Nanobody variants against endoribonuclease YbeY

The target is endoribonuclease YbeY from Spirochaetota: MCNVEIMNQTSYQIRNIEKLIENVLNLLKYEEETEVSIVFSDNKMIQELNLKYRNKDYPTDVLSFPAEMDHFLGDIVISLEKAKEQGEDFKKEVEMLLVHGLLHLLGYDHETNEEDYEKMMSLQNELLEKKSEDITIQ

The starting nanobody, numbered sequentially along its chain, is: QVQLQESGGGLVQAGGSLRLSCAGSGRFSYVWRMAWFRQAPGKEREFVSSIIWVIGITVYRDSVKGRFTIARDNAANAVYLQMNSLKPEDTAVYYCAAYDILEREYYWGQGTQVTVSS

Predicted starting complex, target first:
């Protein structure tokens, strides 16, 4: 069971986030009770965070901040503005960014190891193919 | 380095309220999240509440939702925990923590005792 805290700083209405996250965690065989926090932002907000915490002055699509503690995975920040700009399908792009951010919180990204990166991307694609929950965006 | 000092603990009757304060000093440039933890005798330290320092998004342990409120004052480098409807099971030492994302380390205060009598 995963408690999902959502702060939506945009005018979009997004539903079913908790069910998607729980579905993905079940596919990963993650059985601990946990929490995750999700922020939906615009490009300005995520660019400011990217500059402050990553020293990169551009609006990225997603940032993940692992909590590194038991029962709380951490925070995922997604620019819905960037997702709409770059995705062919807005809903599917946001779903992909959510899964990507979640995998990062679970420790699947190893920046200096191409094998671990490809393993993460392969797992991401498998999860997106196998999931049975979809979000809605209005 | 971040340095944290808690205050506001004490003895209170069940159903009562306390407000904890955490005064921070040092470098807050890379603090991503401020948090309250607590530790009862013979138990492991457990998460209570947290706030994303620059954005203000809050997270609460289920058992305190609706009773506790975390707040921040970025100008004062301070975080607070308003604890209402206190129960004996809330008795613990409460710790303030700051997560520095650059160093990937938690910095901790010394703790403040909260005792809730029945």
């Amino acid at each position: 069971m995963c408690n999902v805290e959502i702060m939506n700083q945009t005018s979009y209405q997004i539903r079913n986030i908790e069910k998607l996250i729980e579905n993905v965690l079940n596919l990963l065989k993650y059985e601990e009770e946990t929490e995750v926090s999700i922020v939906f932002s615009d490009n300005k907000m995520i660019q400011e965070l990217n500059l402050k915490y990553r020293n990169k002055d551009y609006p990225t699509d997603v940032l993940s901040f692992p909590a590194e503690m038991d029962h709380f995975l951490g925070d995922i920040v997604i620019s819905l503005e960037k997702a709409k700009e770059q995705g062919e399908d807005f809903k599917k792009e946001v779903e992909m960014l959510l899964v990507h951010g979640l995998l990062h919180l679970l420790g699947y990204d190893h920046e200096t190891n191409e094998e671990d990166y490809e393993k993460m991307m392969s797992l991401q694609n498998e999860l997106l193919e196998k999931k049975s929950e979809d979000i809605t965006i209005q | 380095q971040v340095q944290l000092q808690e205050s506001g603990g004490g003895l209170v009757q069940a159903g009562g309220s306390l407000r904890l304060s955490c005064a921070g000093s040092g470098r807050f440039s890379y603090v991503w999240r401020m948090a309250w933890f607590r530790q009862a005798p013979g138990k492991e330290r457990e998460f209570v509440s947290s706030i994303i320092w620059v954005i203000g998004i809050t997270v609460y342990r289920d058992s305190v939702k609706g009773r506790f409120t975390i707040a921040r004052d970025n100008a004062a480098n301070a975080v607070y925990l308003q604890m209402n409807s206190l129960k004996p099971e809330d008795t613990a030492v409460y710790y303030c923590a700051a997560y520095d994302i650059l160093e990937r380390e938690y910095y901790w205060g010394q703790g403040t005792q909260v005792t809730v009598s029945s």

All structures and binding outcomes described here are computed predictions, not measurements.

1. The first variant changes the binder's serine 29 to aspartate. This CDR1 residue makes a backbone hydrogen bond to target Lys52. Our model suggests that the mutation has little effect on recognition, and the starting design remains the baseline. Asp29 keeps the bond, probably because a main-chain contact asks little of the side chain.

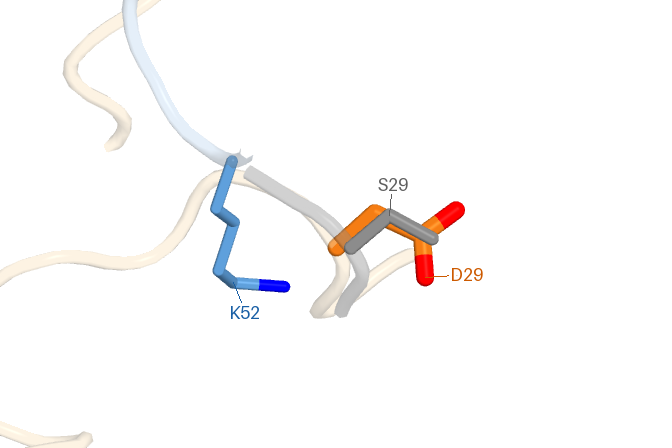
Serine 29 to aspartate beside target Lys52, with the old side chain gray, the new one orange and the target residue blue. Dashes in these pictures mark polar contacts in a single prediction; some don't hold up in repeat predictions, and the text doesn't count them.

2. This variant changes tyrosine 30 to phenylalanine in CDR1 and serine 50 to glycine in CDR2. Tyr30 grazes target Lys52 and Tyr53, and Ser50 grazes target Phe72. The double mutation compromises predicted affinity and is dropped. Phe30 remains peripheral and Gly50 has no lasting contact, while binder Phe47 settles against target Glu35 and Phe72. These contacts do not explain the loss.

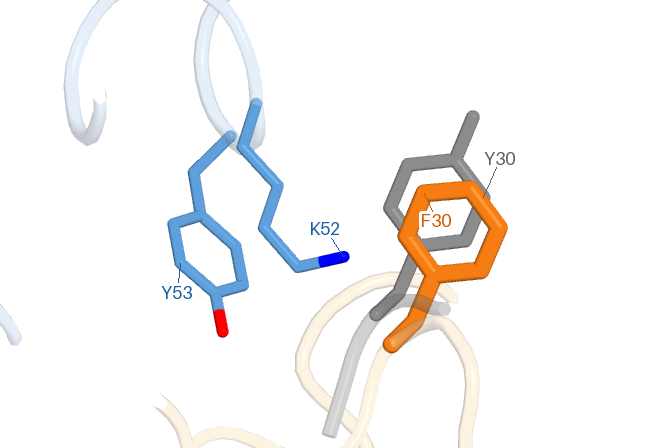
Tyrosine 30 to phenylalanine, with target Lys52 and Tyr53.

3. In CDR1, tryptophan 32 is changed to isoleucine. Trp32 lies against target Tyr53, Phe65 and Asp75 and hydrogen-bonds to the aspartate. The binder ends up binding far worse in the model, so tryptophan stays. Ile32 keeps both aromatic partners but loses Asp75, although binder Arg33 gains a hydrogen bond to the Phe65 backbone. A small aliphatic side chain apparently cannot replace the indole's broad face and NH donor.

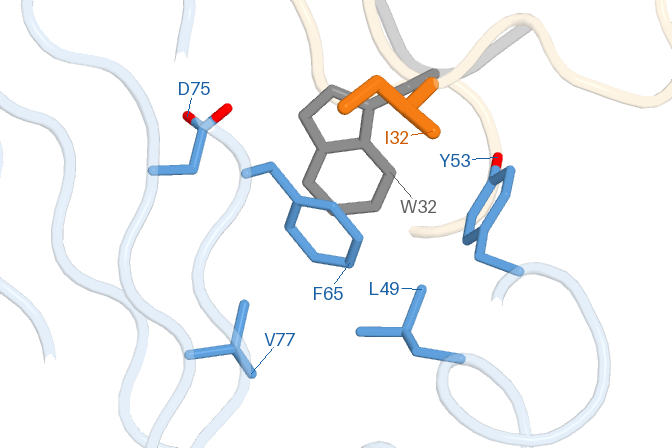
Tryptophan 32 to isoleucine, with target Tyr53, Phe65 and Asp75.

4. Isoleucine 55 to methionine in CDR2 is paired with tyrosine 99 to lysine in CDR3. The original residues touch target Met45 and Glu68, respectively. This variant is predicted to bind more loosely and is set aside. Met55 trades Met45 for target Val39 and Leu49, and Lys99 touches Glu68 without forming a salt bridge. Two flexible chains may be costly to order, though neither mutation is tested alone.

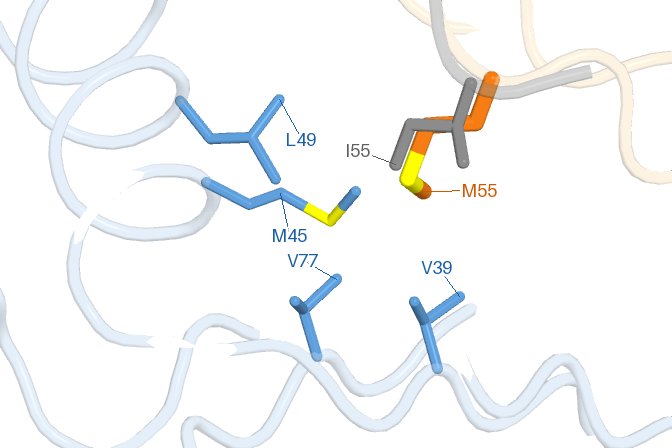
Isoleucine 55 to methionine, with target Val39, Met45 and Leu49.

5. The mutation here is tryptophan 32 to methionine, removing the ring that meets target Tyr53, Phe65 and Asp75. With methionine in place, predicted engagement is worse than for the baseline, which stands. Met32 reaches the two aromatics but loses Asp75. The nanobody repositions, gaining contacts that include a hydrogen bond from its Glu44 to target His71, but losing the one from its Tyr106 to target Ala67. Hydrophobicity alone again seems insufficient at position 32.

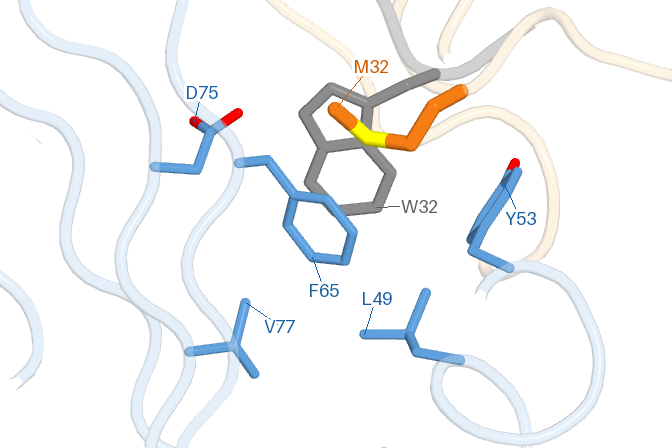
Tryptophan 32 to methionine, with target Tyr53, Phe65 and Asp75.

6. Two CDR3 neighbours change, isoleucine 101 to valine and leucine 102 to arginine. Ile101 rests on target Tyr53 and Phe65, whereas Leu102 has no regular partner on the target. Our model suggests that the pair enhances recognition, and this variant becomes the baseline. Val101 keeps both aromatic contacts and Arg102 acquires none, so the contacts leave the gain unexplained. Valine may fit more easily, or arginine may suit an exposed position better than leucine.

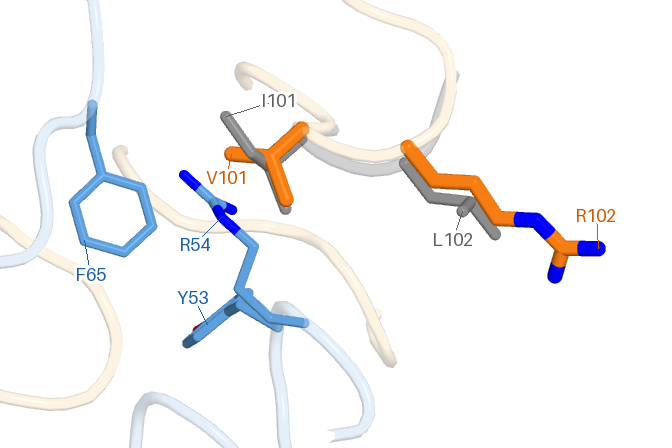
Isoleucine 101 to valine and leucine 102 to arginine, with target Tyr53, Arg54 and Phe65.

7. In CDR1, arginine 33 is changed to lysine. Arg33 leans on target Phe72 and forms a salt bridge with target Asp75. The mutation severely compromises predicted affinity and is not kept. Lys33 preserves the salt bridge but loses Phe72. Charge is thus probably only part of the requirement, since arginine's flat guanidinium group can pair with a carboxylate while also lying against an aromatic ring.

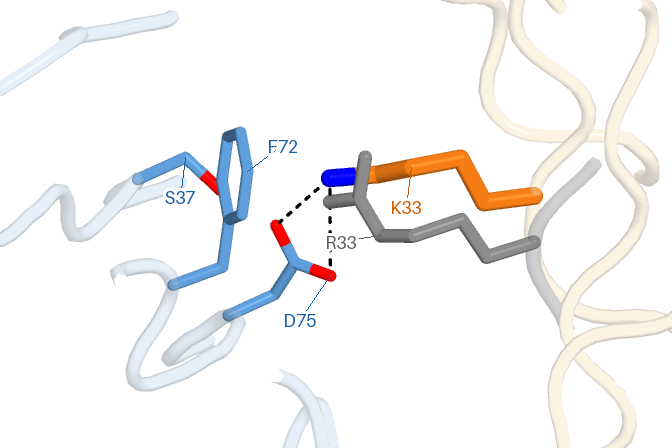
Arginine 33 to lysine, with target Ser37, Phe72 and Asp75.

8. Glycine 56 to isoleucine in CDR2 accompanies tyrosine 99 to arginine. Gly56 brushes target Met7, and Tyr99 lies against target Glu68. As for this pair, the modelled binder ends up binding far worse, leaving the baseline unchanged. Yet Arg99 gains a salt bridge with Glu68 and a hydrogen bond to the backbone of target Pro66, while Ile56 still only brushes Met7. The loop may need glycine's conformational freedom, or position 99 may disfavor a long cation, as variant 4 also allows.

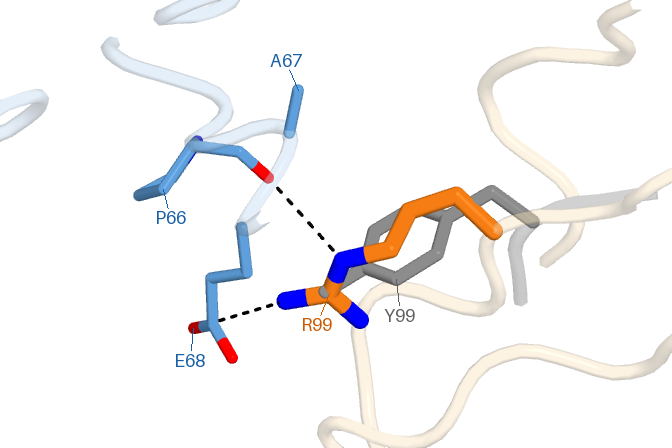
Tyrosine 99 to arginine, with target Pro66, Ala67 and Glu68.

9. This variant combines serine 50 to tyrosine with tyrosine 106 to arginine. Ser50 skims target Phe72, while Tyr106 in CDR3 contacts target Ala67 and Met69 and hydrogen-bonds to the Ala67 backbone. The binder is expected to hold the target more loosely, so neither mutation is retained. Tyr50 meets Phe72 and hydrogen-bonds to target Asp75, while Arg106 keeps Met69 and the backbone bond but no longer nestles against Ala67. Binder Ile57 and Tyr99 lose target Val39 and Glu68, respectively, suggesting that scattered losses outweigh a local gain.

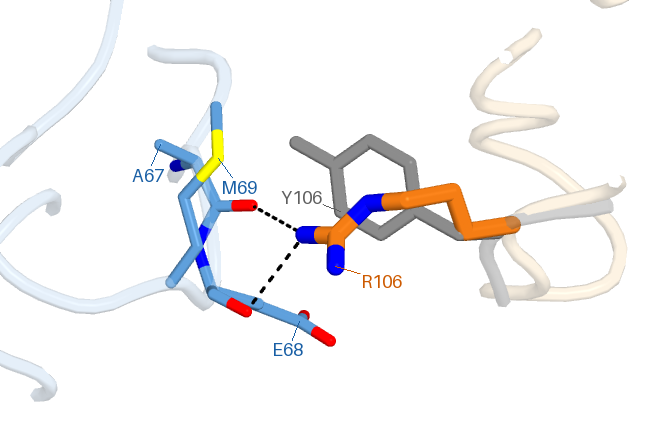
Tyrosine 106 to arginine, with target Ala67, Glu68 and Met69.

10. Arginine 33 to lysine is now joined by isoleucine 55 to phenylalanine. In the baseline, Arg33 engages target Phe72 and Asp75, and Ile55 touches Met45 and Leu49 on a target helix. With both mutations in place, computed engagement is worse, and the baseline holds. Phe55 extends its reach to target Met7, Gln9 and Val39, but Lys33 again loses Phe72. Binder Val54 and Ile57 also shed contacts, and binder Lys65 loses its salt bridge with target Glu5. The larger ring apparently cannot offset these losses.

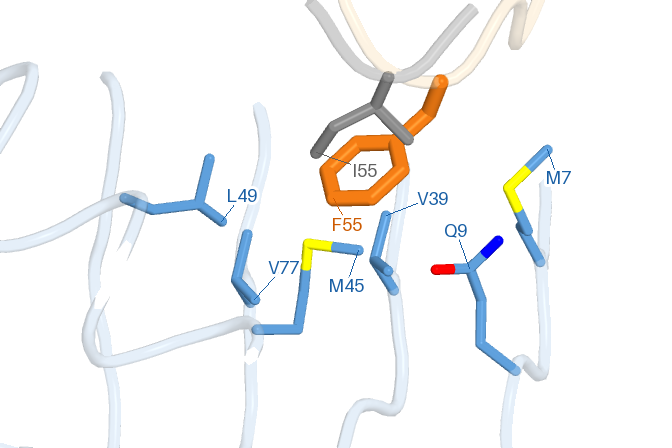
Isoleucine 55 to phenylalanine, with target Met7, Gln9, Val39, Met45 and Leu49.

11. The mutations are serine 29 to alanine and arginine 33 to serine. Ser29 has its backbone bond to target Lys52, and Arg33 spans target Phe72 and Asp75. Our model suggests that the combination hinders recognition, and it is discarded. Ala29 keeps its bond, but Ser33 makes no stable contact, and CDR3 loses some packing around target Ala67 and Glu68. Removal of the arginine is the likelier cause, given variant 7.

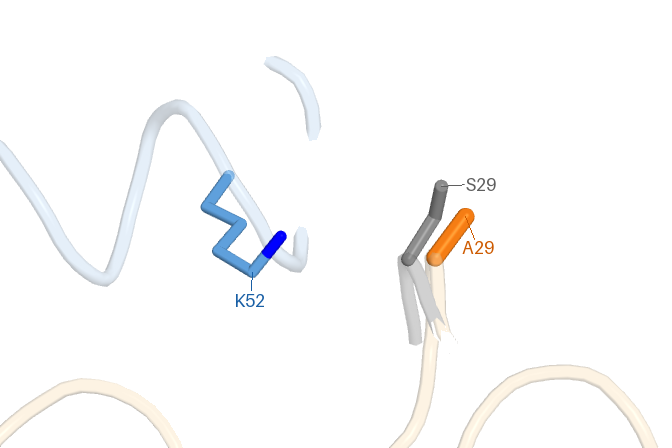
Serine 29 to alanine, with target Lys52.

12. Tyrosine 99, which rests against Glu68 in a target loop, is changed to histidine. The mutation boosts predicted affinity and joins the baseline. His99 sits against target Ala67; elsewhere, binder Tyr30 closes on target Tyr53 and binder Ile55 leaves target Leu49. A compact polar ring may fit this loop better than tyrosine or the long lysine and arginine chains, although those two were tried only alongside other mutations.

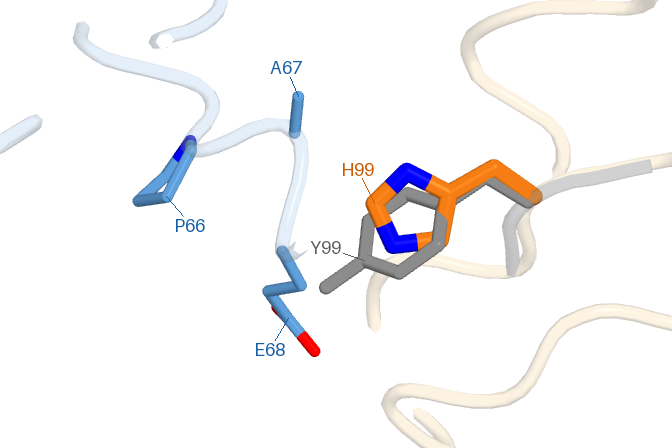
Tyrosine 99 to histidine, with target Pro66, Ala67 and Glu68.

13. Tryptophan 32 to leucine is combined with valine 54 to phenylalanine in CDR2. Trp32 now sits among target Leu49, Tyr53, Phe65, Asp75 and Val77, and Val54 touches target Lys52 and Tyr53. In the prediction, the binder ends up binding far worse, and both mutations are dropped. Leu32 retains only Tyr53 and Phe65, Phe54 adds target Glu48, and the nanobody moves, separating its Val101 from Phe65. Loss of the indole and its hydrogen bond probably contributes, though Phe54 may share the blame.

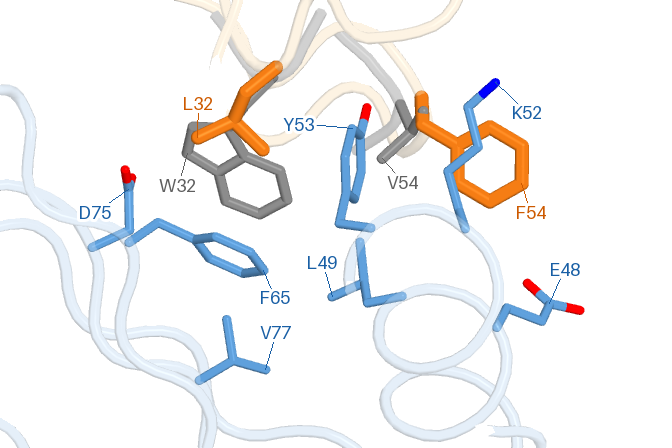
Tryptophan 32 to leucine and valine 54 to phenylalanine, with target Glu48, Tyr53, Phe65 and Asp75.

14. This variant changes arginine 33 to glycine and returns valine 101 to isoleucine. Arg33 holds target Phe72 and Asp75, and Val101 meets target Tyr53 and Phe65. Predicted binding is much looser than for the baseline, which is retained. Ile101 has the same partners as valine, but Gly33 loses both of arginine's, and the binder sits differently. The missing arginine probably dominates, although the reversion may also undo some of the gain in variant 6.

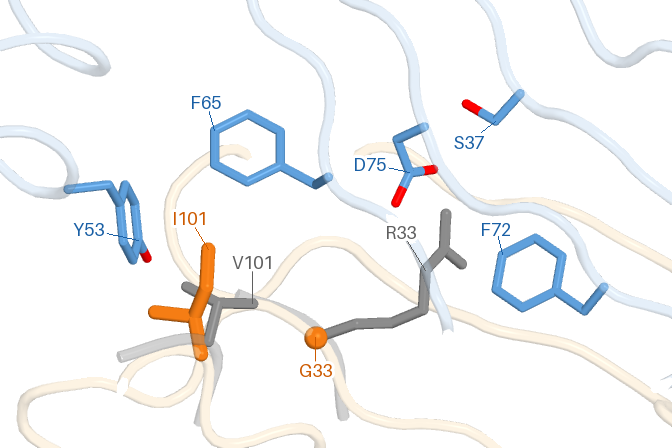
Valine 101 to isoleucine and arginine 33 to glycine, with target Tyr53, Phe65, Phe72 and Asp75.

15. Within CDR1, serine 29 to proline accompanies tryptophan 32 to tyrosine. Ser29 bonds to target Lys52, and Trp32 bonds to target Asp75 from its largely hydrophobic site. With these in place, the modelled target is engaged far worse, and the variant is rejected. Both hydrogen bonds disappear, and Tyr32 misses target Val77. The binder resettles with a few new contacts, but its Arg33 loses target Phe72 and its Arg104 loses a salt bridge with target Glu68. Proline may distort the loop, and a phenol may be unable to reproduce the indole's geometry.

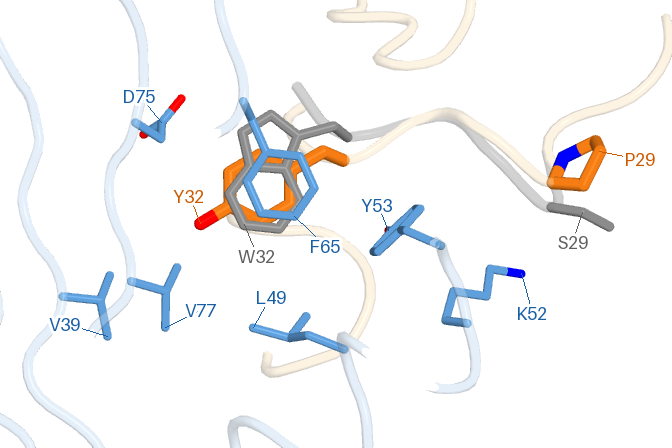
Tryptophan 32 to tyrosine and serine 29 to proline, with target Lys52, Tyr53, Asp75 and Val77.

16. Serine 29 to aspartate is now paired with isoleucine 57 to threonine in CDR2. Ser29 bonds to target Lys52, and Ile57 covers Met7 and Val39 on the target's strands. Our model suggests that the pair enhances recognition, and both enter the baseline. Asp29 keeps the backbone bond and Thr57 touches only Met7. Binder Arg33 gains a hydrogen bond to target Ser37, and binder Phe47 takes over from Tyr106 against target Met69. Since Asp29 alone was neutral in the starting design, threonine is the likelier contributor, perhaps letting nearby residues seat better.

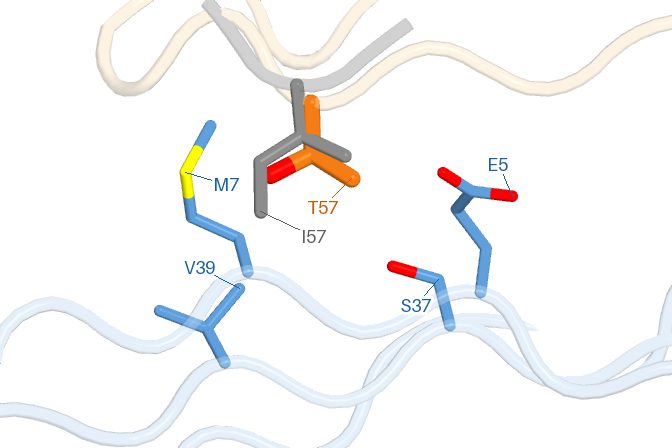
Isoleucine 57 to threonine, with target Met7, Ser37 and Val39.

17. Threonine 57 to isoleucine comes with threonine 58 to arginine. Thr57 contacts target Met7, and Thr58 only skirts target Glu5. The double mutation compromises predicted affinity and is not adopted. Ile57 reaches target Met7, Gln9 and Val39, while Arg58 finds no lasting partner. Binder Arg33 loses its bond to target Ser37, and binder Ile52 leaves target Asp75. This fits a preference for the smaller residue at position 57, though Arg58 may carry its own cost.

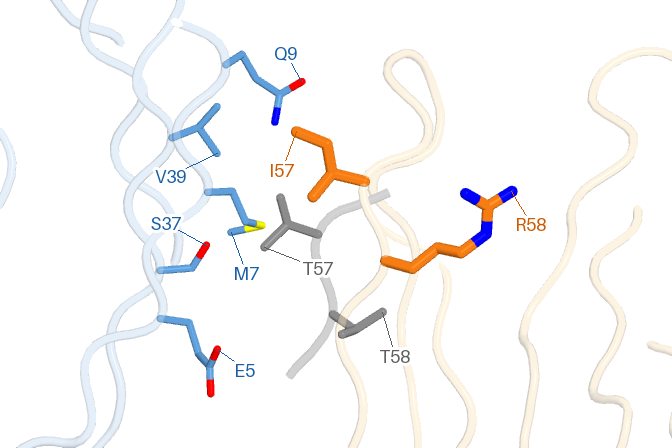
Threonine 57 to isoleucine and threonine 58 to arginine, with target Glu5, Met7, Gln9 and Val39.

The best design is variant 16, predicted to bind far better than the start, with a confidently modelled interface. It carries serine 29 to aspartate, isoleucine 57 to threonine, tyrosine 99 to histidine, isoleucine 101 to valine and leucine 102 to arginine.

Its sequence is: QVQLQESGGGLVQAGGSLRLSCAGSGRFDYVWRMAWFRQAPGKEREFVSSIIWVIGTTVYRDSVKGRFTIARDNAANAVYLQMNSLKPEDTAVYYCAAHDVREREYYWGQGTQVTVSS

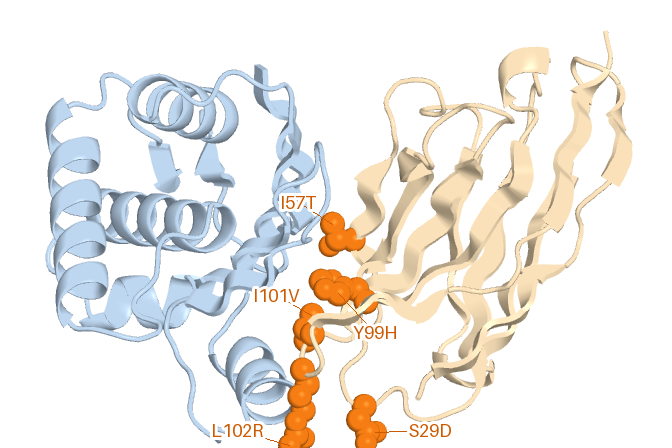
The whole final complex, with the target pale blue, the binder pale orange and side chains that differ from the start as orange spheres.

The predictions favor a binder anchored by Trp32 and Arg33, both directed at target Asp75. Position 32 calls for a broad ring with a hydrogen-bond donor among target Leu49, Tyr53, Phe65 and Val77. Position 33 calls for arginine, which also reaches target Phe72 and Ser37. Backbone bonds from binder positions 29 and 31 secure target Lys52 and Tyr53, and serine, alanine and aspartate all preserve the bond at 29.

Around this core, the predictions favor compact side chains: Thr57 against target Met7, His99 beside target Ala67 and Glu68, and Val101, introduced together with Arg102, against target Tyr53 and Phe65. The best design also retains hydrophobic Val54 and Ile55 along the target helix, Arg104 paired with target Glu68, and Tyr106 bonded to the backbone of target Ala67. The predictions argue most clearly against replacing either anchor, even conservatively. On the weaker evidence of paired mutations, they also discourage proline at 29, long cations at 99 and extra bulk in CDR2, even where a larger side chain adds contacts.